Engineer: What surface does this nanobody cover on its target, a phage gp6-like head-tail connector protein from Alphaproteobacteria?

Target: MTHMVTSPPAVEPVSVAELRAQVRLVHTQEDALLEHYIKAARQHVEALTRRALITQTLQVVLDAWPAGRAVRLPVGPVQDVLAVNLMDGDGVPQPLPFSAWRFYRGSEPGSLRAAPGMGPVEPVNGIQIEFIAGYGPNGSSVPEPLRQAILLLAAHWYENREASVEFGNGTMPQALDRLLSTYRLVLL

Starting nanobody: QVQLQESGGGLVQAGGSLRLSCAASGFTISRFPMGWYRQAPGKEREFVAWIGRYGSTEYADSVKGRFTISRDNAKNTVYLQMNSLKPEDTAVYYCARLGLPTEGGNRYWGQGTQVTVSS

Here is the predicted structure of the unmutated complex.
Amino acid sequence: MTHMVTSPPAVEPVSVAELRAQVRLVHTQEDALLEHYIKAARQHVEALTRRALITQTLQVVLDAWPAGRAVRLPVGPVQDVLAVNLMDGDGVPQPLPFSAWRFYRGSEPGSLRAAPGMGPVEPVNGIQIEFIAGYGPNGSSVPEPLRQAILLLAAHWYENREASVEFGNGTMPQALDRLLSTYRLVLL
Amino acid sequence: QVQLQESGGGLVQAGGSLRLSCAASGFTISRFPMGWYRQAPGKEREFVAWIGRYGSTEYADSVKGRFTISRDNAKNTVYLQMNSLKPEDTAVYYCARLGLPTEGGNRYWGQGTQVTVSS
Repeated sequence: MTHMVTSPPAVEPVSVAELRAQVRLVHTQEDALLEHYIKAARQHVEALTRRALITQTLQVVLDAWPAGRAVRLPVGPVQDVLAVNLMDGDGVPQPLPFSAWRFYRGSEPGSLRAAPGMGPVEPVNGIQIEFIAGYGPNGSSVPEPLRQAILLLAAHWYENREASVEFGNGTMPQALDRLLSTYRLVLL
Repeated sequence: QVQLQESGGGLVQAGGSLRLSCAASGFTISRFPMGWYRQAPGKEREFVAWIGRYGSTEYADSVKGRFTISRDNAKNTVYLQMNSLKPEDTAVYYCARLGLPTEGGNRYWGQGTQVTVSS
């Protein structure tokens, strides 16, 4: 069984002022609402693309090593792998030495391989990998199509905020798929 | 216990310089990317400068050419050299480290140091 745990970014890829301009607001009285829409839109874009936009720390847990001890990380772009831990019988992470695994920088999806014969071969309670992913520390690091997707989606939700709750969903902008098409991470 | 302590803030005239320090304890600073952020009253927190594990740096456009991030691994300290200061640089400056999922996922922040630039 594989799952992922993330921590939130320190800043959002787009500012409240940028969203305000997108929806043509001239006042700041709804800034808290706009912040909410930005956060939701960013999370949605991250989920659709399997990408961290602002650099953040992530975790993946595997039940066992894949074939050849080669792991494809499920969220990109991966900047670095911080730790590869074998989970012991009490669920406590026991780190592999850095010599026991290799991260292939620039791979997409981010890829690492554990060396055969290094330390305990099979983990008792799985494998935990902690890594850093994202384009960098601020919005200027994030590719412009992804920033535009956030603005488009957040503006769409803001402009349709009074839509009937009985239907649950507003329409999605057609341009969203075009903005995201080249950034979707394919997992095997 | 992970802790970050900023110092070096104060009042300075426009065109002046300050150097901020961020002393770290409970971890080895060279193993993490480190950053400086700032927040003025009534504004969103904004990114200032970043130094990666391997020494790469990145700056907000508003501070490029004026600010320099560096670190001293022997002192376990990150620095922000701020030159040619402007009134719009007035803010509380925070040092930050990424939080690991095993630490709860939240970033670690210092308490902040006030920088005030008078015109």

Analyst: It covers a patch of strands and neighbouring loops, using all three CDRs and part of its framework. Every structure and outcome here is computed, and none is measured. Numbering runs sequentially along each chain, without an antibody scheme, and residues are the binder's unless marked as the target's.

Engineer: In CDR3, L98 rests against target I132. What does L98H do?

Analyst: It ranks lower than the start, which remains the parent, the design each trial builds on. No reliable pose emerges, but a polar ring may be a poor partner for isoleucine.

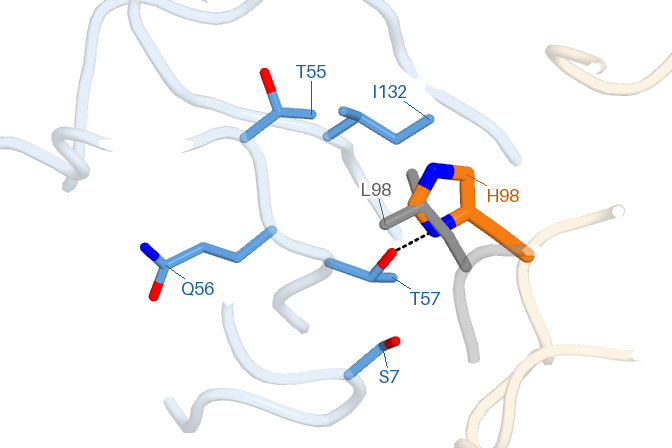
L98H, with the old side chain gray, the new one orange, and target S7, T55, Q56, T57 and I132 blue. Here and below, any dashes link polar atoms that lie close in one sampled model; the text follows the consensus of the predictions, so the two can differ.

Engineer: L100 grazes target T57, L82 and E130. How about L100H?

Analyst: Predicted binding is reduced. The binder's placement is uncertain, so a preference for a nonpolar group beside target L82 is only an inference.

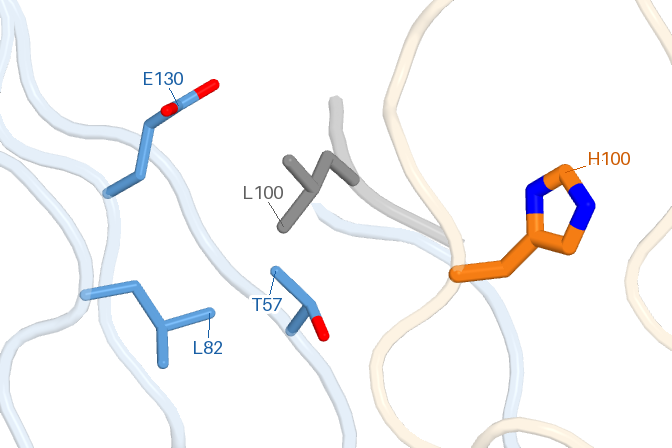
L100H laid onto the parent's pose, near target T57, L82 and E130.

Engineer: L98T/T102Y changes the leucine on target I132 and a threonine that brushes target Q128 and E130. What happens?

Analyst: The pair ranks lower and gives no dependable pose. Threonine may cover too little at 98, or tyrosine may crowd 102.

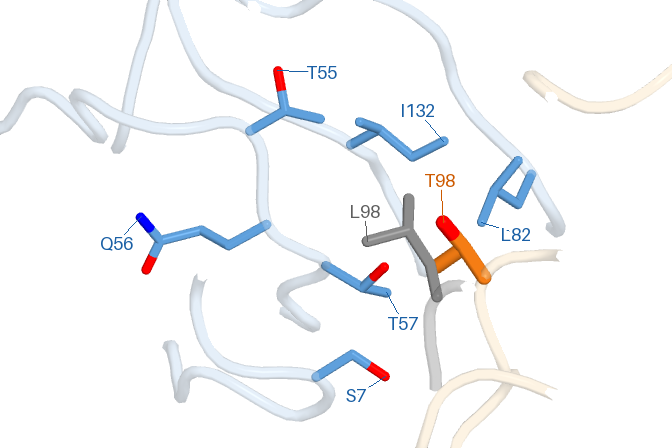
L98T, with target T55, T57, L82 and I132 nearby.

Engineer: And T102S alone, at that light contact with target Q128 and E130?

Analyst: Predicted binding is improved, and this becomes the parent. Serine only skims target E130, so the contacts don't explain the gain. Losing the methyl branch may let the loop settle more easily.

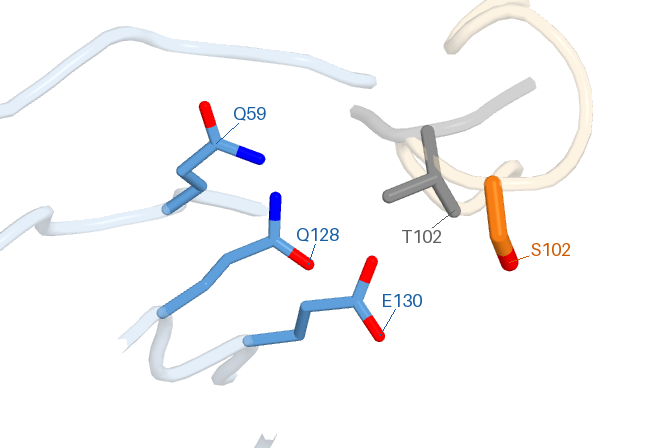
T102S beside target Q59, Q128 and E130.

Engineer: In CDR2, Y54 hydrogen-bonds to target D80 and leans on target R105. What about Y54L?

Analyst: Predicted binding is essentially unchanged, so the parent stays. Leucine loses the bond and hardly reaches target R105. Elsewhere, R53 sits near that like-charged arginine, and L100 meets target E130. The tyrosine's contacts seem dispensable.

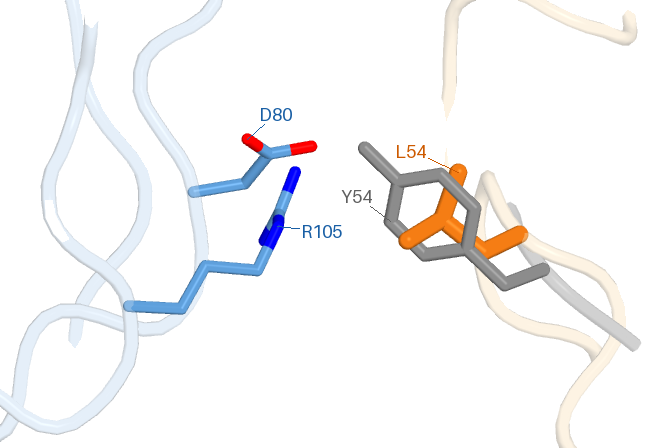
Y54L near target D80 and R105.

Engineer: L100 lies against target L82, while R107 touches target A10 and bonds to the backbone of target P8. What comes of L100F/R107T?

Analyst: The modelled interface improves greatly, and both mutations carry forward. F100 spreads across target T57, L82, E130 and I132, while T107 scarcely meets target A10. E44 also gains target S15, and L98 gains target T55. Broader nonpolar contact or removal of a long, charged side chain could be responsible; this trial can't separate them.

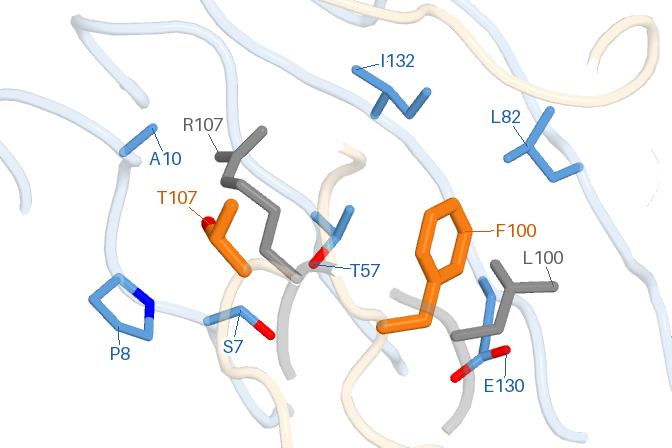
L100F/R107T, with target P8, A10, T57, L82, E130 and I132.

Engineer: The backbone of G105 hydrogen-bonds to target S7. How does G105Q fare?

Analyst: It ranks far lower. Glutamine finds no lasting contact. N106 now meets target S7 and P8, but E44, W50 and P101 lose contact with target S15, T55 and T57, respectively. Glycine probably permits a loop shape that glutamine disfavors.

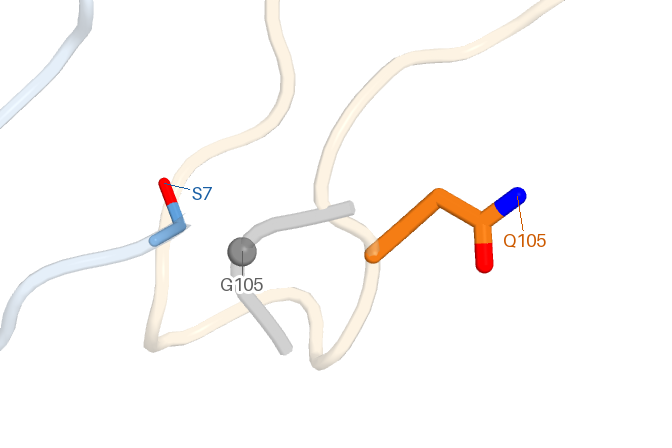
G105Q beside target S7.

Engineer: G99 bonds through its backbone to target T57. What about G99H?

Analyst: That is expected to hurt badly. No convincing pose results, though a backbone this close to the target may leave no room for a ring.

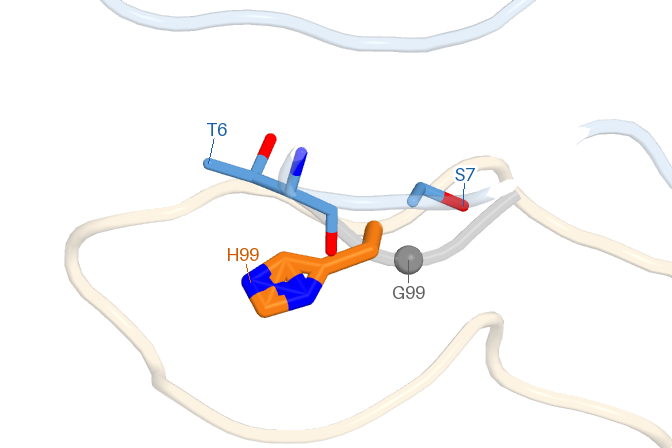
G99H near target T6 and S7.

Engineer: Y54 bonds to target D80 and R105, and P101 nestles against target V5, T57, L58 and Q59. What does Y54W/P101V give?

Analyst: The modelled interface deteriorates sharply. W54 keeps only the bond to target D80. V101 touches target T6 and Q59 and makes a backbone bond to target E130, while S102 loses its own and F100 leaves target I132. Valine may displace CDR3, though tryptophan could share the blame.

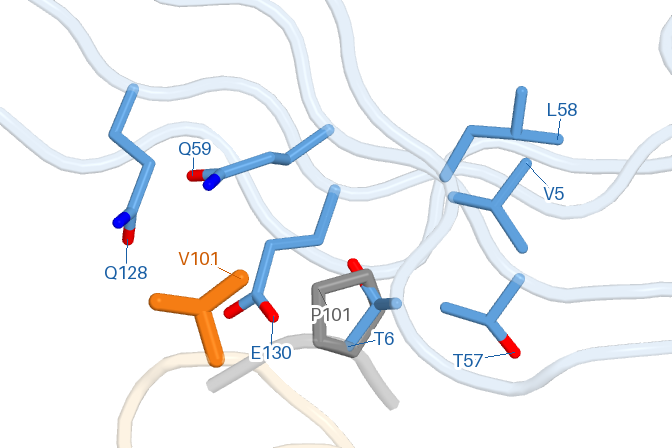
P101V among target V5, T6, T57, L58, Q59 and E130.

Engineer: F100L/P101A replaces that same proline and the ring covering target T57, L82, E130 and I132. Where does it rank?

Analyst: Higher, making it the new parent. L100 keeps target L82 and E130, and A101 touches target Q59 while its backbone bonds to target E130. Other contacts shift: R31 gains target F98, L98 trades target T55 for I132, and G105 loses its bond to target S7. Unlike proline, alanine has a backbone NH to donate, which may suit this strand, although neither mutation is isolated.

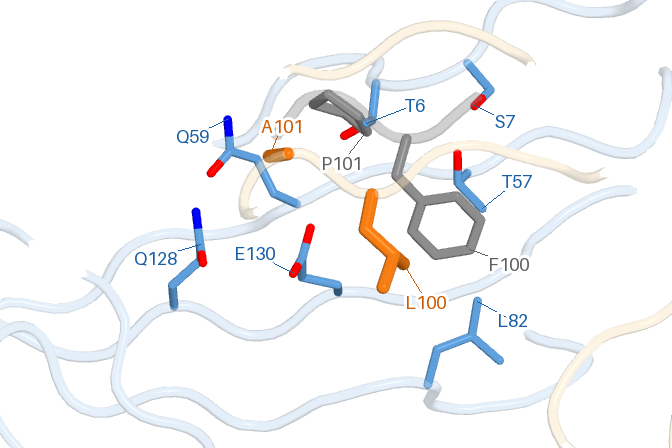
F100L/P101A, with target T57, Q59, L82 and E130.

Engineer: E58 sits on target P137 and bonds to target S141; the G99 backbone now bonds to target S7 and T57. What of E58Q/G99L?

Analyst: Predicted binding is greatly reduced, with no trustworthy pose. Crowding at 99 would fit G99H too, but losing the charge at 58 may contribute.

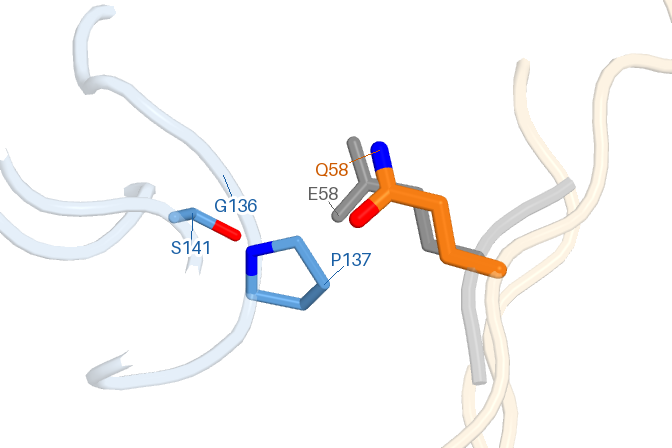
E58Q near target G136, P137 and S141.

Engineer: In CDR1, P33 touches target I132. S102 touches target P93 and bonds to target E130 through both backbone and side chain. And P33Y/S102A?

Analyst: It ranks below the parent. Y33 keeps target I132 and adds a bond to target D80, while A102 loses only the side-chain bond. R31, F32 and L98 lose target F98, L82 and T57, respectively. The missing hydroxyl or a displaced CDR1 could explain the drop.

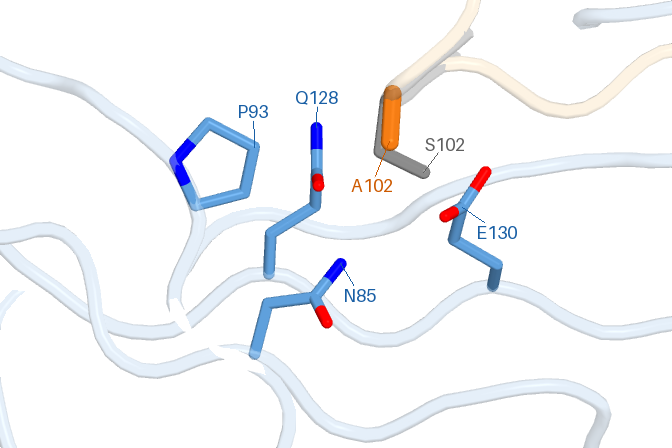
S102A among target N85, P93, Q128 and E130.

Engineer: E58D/A101V shortens the glutamate at target P137 and S141 and enlarges the alanine at target Q59 and E130. What follows?

Analyst: The modelled interface deteriorates. D58 stays on target P137 but loses the bond to target S141, plausibly for lack of reach. V101 keeps alanine's contacts and adds target T6, yet its branching may strain the fit.

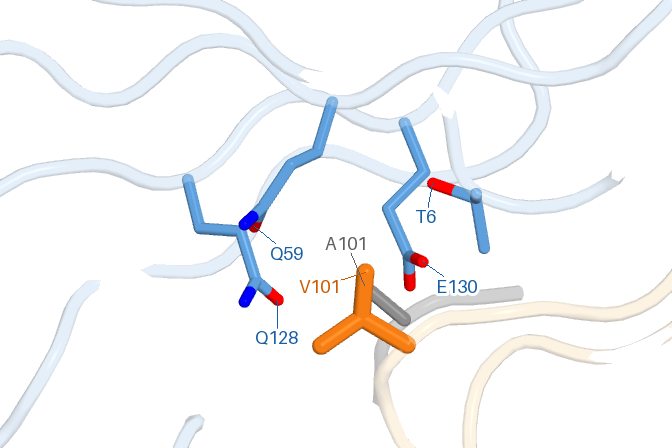
A101V beside target T6, Q59, Q128 and E130.

Engineer: R31 lies on target F98, and Y54 touches and bonds to target R105. What about R31S/Y54H?

Analyst: It ranks about level, and the parent is kept. S31 just brushes target L82, H54 just brushes target D80, and R45 picks up target V11. Both original contacts appear to matter little.

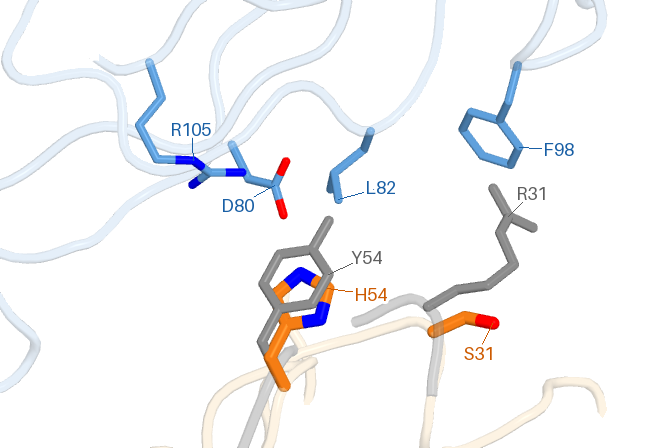
R31S/Y54H, with target D80, L82, F98 and R105.

Engineer: With E58 at target P137 and S141, and A101 at target Q59 and E130, what does E58Y/A101T do?

Analyst: Predicted binding is much reduced. T101 preserves alanine's contacts, but Y58 keeps only target P137. Although Y54 gains target D80, framework E44 lets go of target V16, and R45 loses its bond to target A10. The bulkier pair may tilt the framework away.

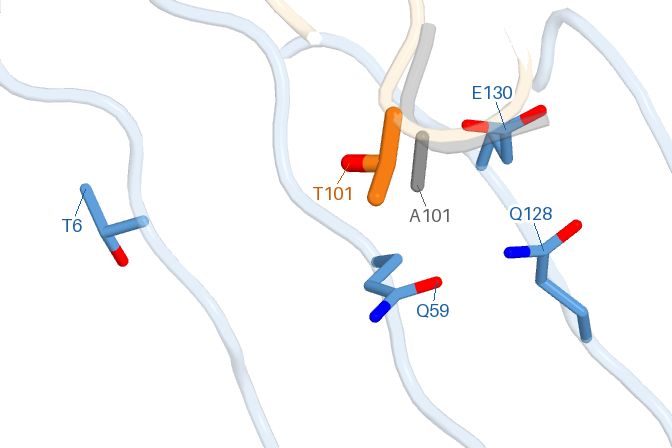
A101T near target T6, Q59, Q128 and E130.

Engineer: Y54F/L98W alters the tyrosine bonded to target R105 and the leucine on target S7, T57 and I132. How does it compare?

Analyst: It is expected to hurt. F54 still touches target R105, without the bond. W98 adds target T55 and Q56, bonding to the former's backbone, while W50 loses target T55. The larger ring may gain its contacts at a neighbour's expense.

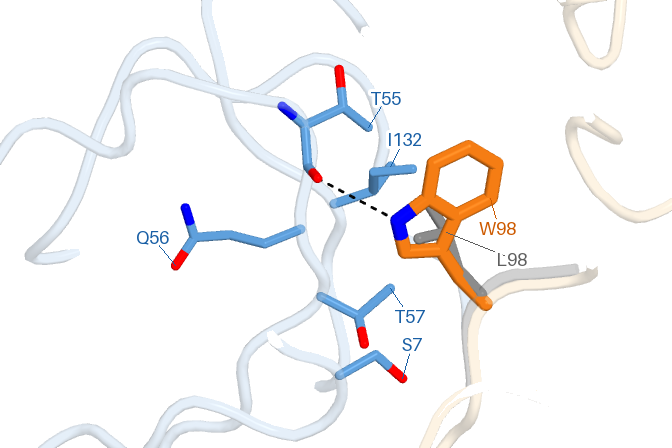
L98W among target S7, T55, Q56, T57 and I132.

Engineer: L100 rests on target L82 and E130. What about L100T?

Analyst: That ranks lower. Threonine only grazes those residues and target T6. T107 gains bonds to target S7, but F32, L98 and S102 lose target L82, I132 and P93, respectively. Together with L100H, this suggests the site prefers a sizeable hydrophobic group.

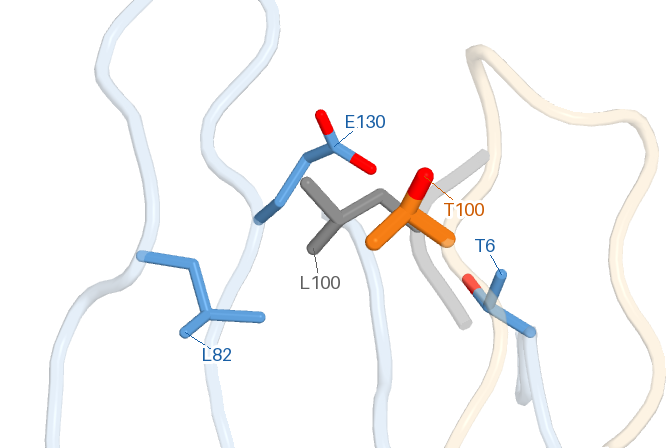
L100T beside target T6, L82 and E130.

Engineer: W50 spans target T55 and P137, and A101 meets target Q59 and E130. What does W50Y/A101T bring?

Analyst: A large reduction in predicted binding, with no well-defined pose. Tyrosine may cover less than tryptophan, or threonine may fit poorly at 101.

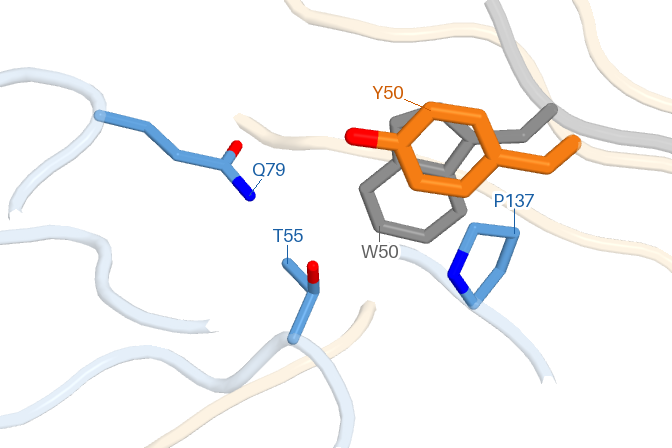
W50Y near target T55, Q79 and P137.

Engineer: Which design ranks highest overall?

Analyst: The one carrying P101A/S102 in CDR3 alongside T107, or P101A/T102S/R107T relative to the start. It ranks far above the start and has a confidently predicted interface: QVQLQESGGGLVQAGGSLRLSCAASGFTISRFPMGWYRQAPGKEREFVAWIGRYGSTEYADSVKGRFTISRDNAKNTVYLQMNSLKPEDTAVYYCARLGLASEGGNTYWGQGTQVTVSS

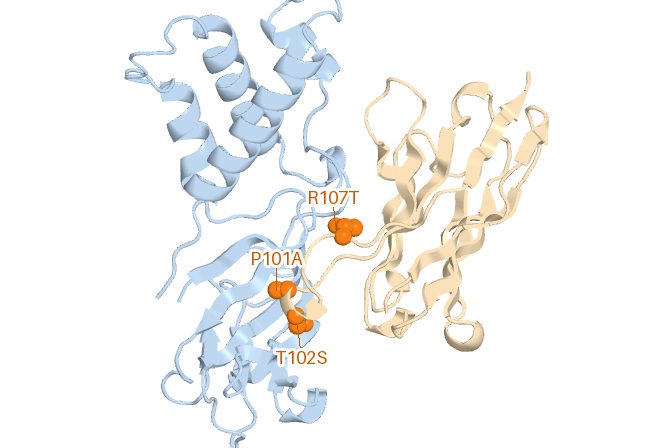
The whole complex, target pale blue and binder pale orange, with P101A/T102S/R107T as orange spheres.

Engineer: So what does this target want from a binder?

Analyst: The predictions favor a CDR3 lying close along the target's strands, with backbone bonds to target S7, T57 and E130. They favor leucine at 98 against target I132, glycine at 99, and a sizeable hydrophobic residue at 100 against target L82. Small residues follow: alanine at 101, serine at 102 and glycine at 105. Threonine fits at 107, though neither it nor A101 is tested alone.

Around that loop, W50 and E58 cover target P137, with glutamate reaching target S141. Framework Y37, E44, R45 and W109 hold the patch around target A10 and V16, and R53 forms a salt bridge with target D80, but these go unvaried. Positions 31 and 54 look tolerant.

The predictions argue against replacing either glycine or putting polar residues at 98 or 100. From paired mutations only, they also discourage tryptophan at 98, branching at 101, and changes to W50 or E58.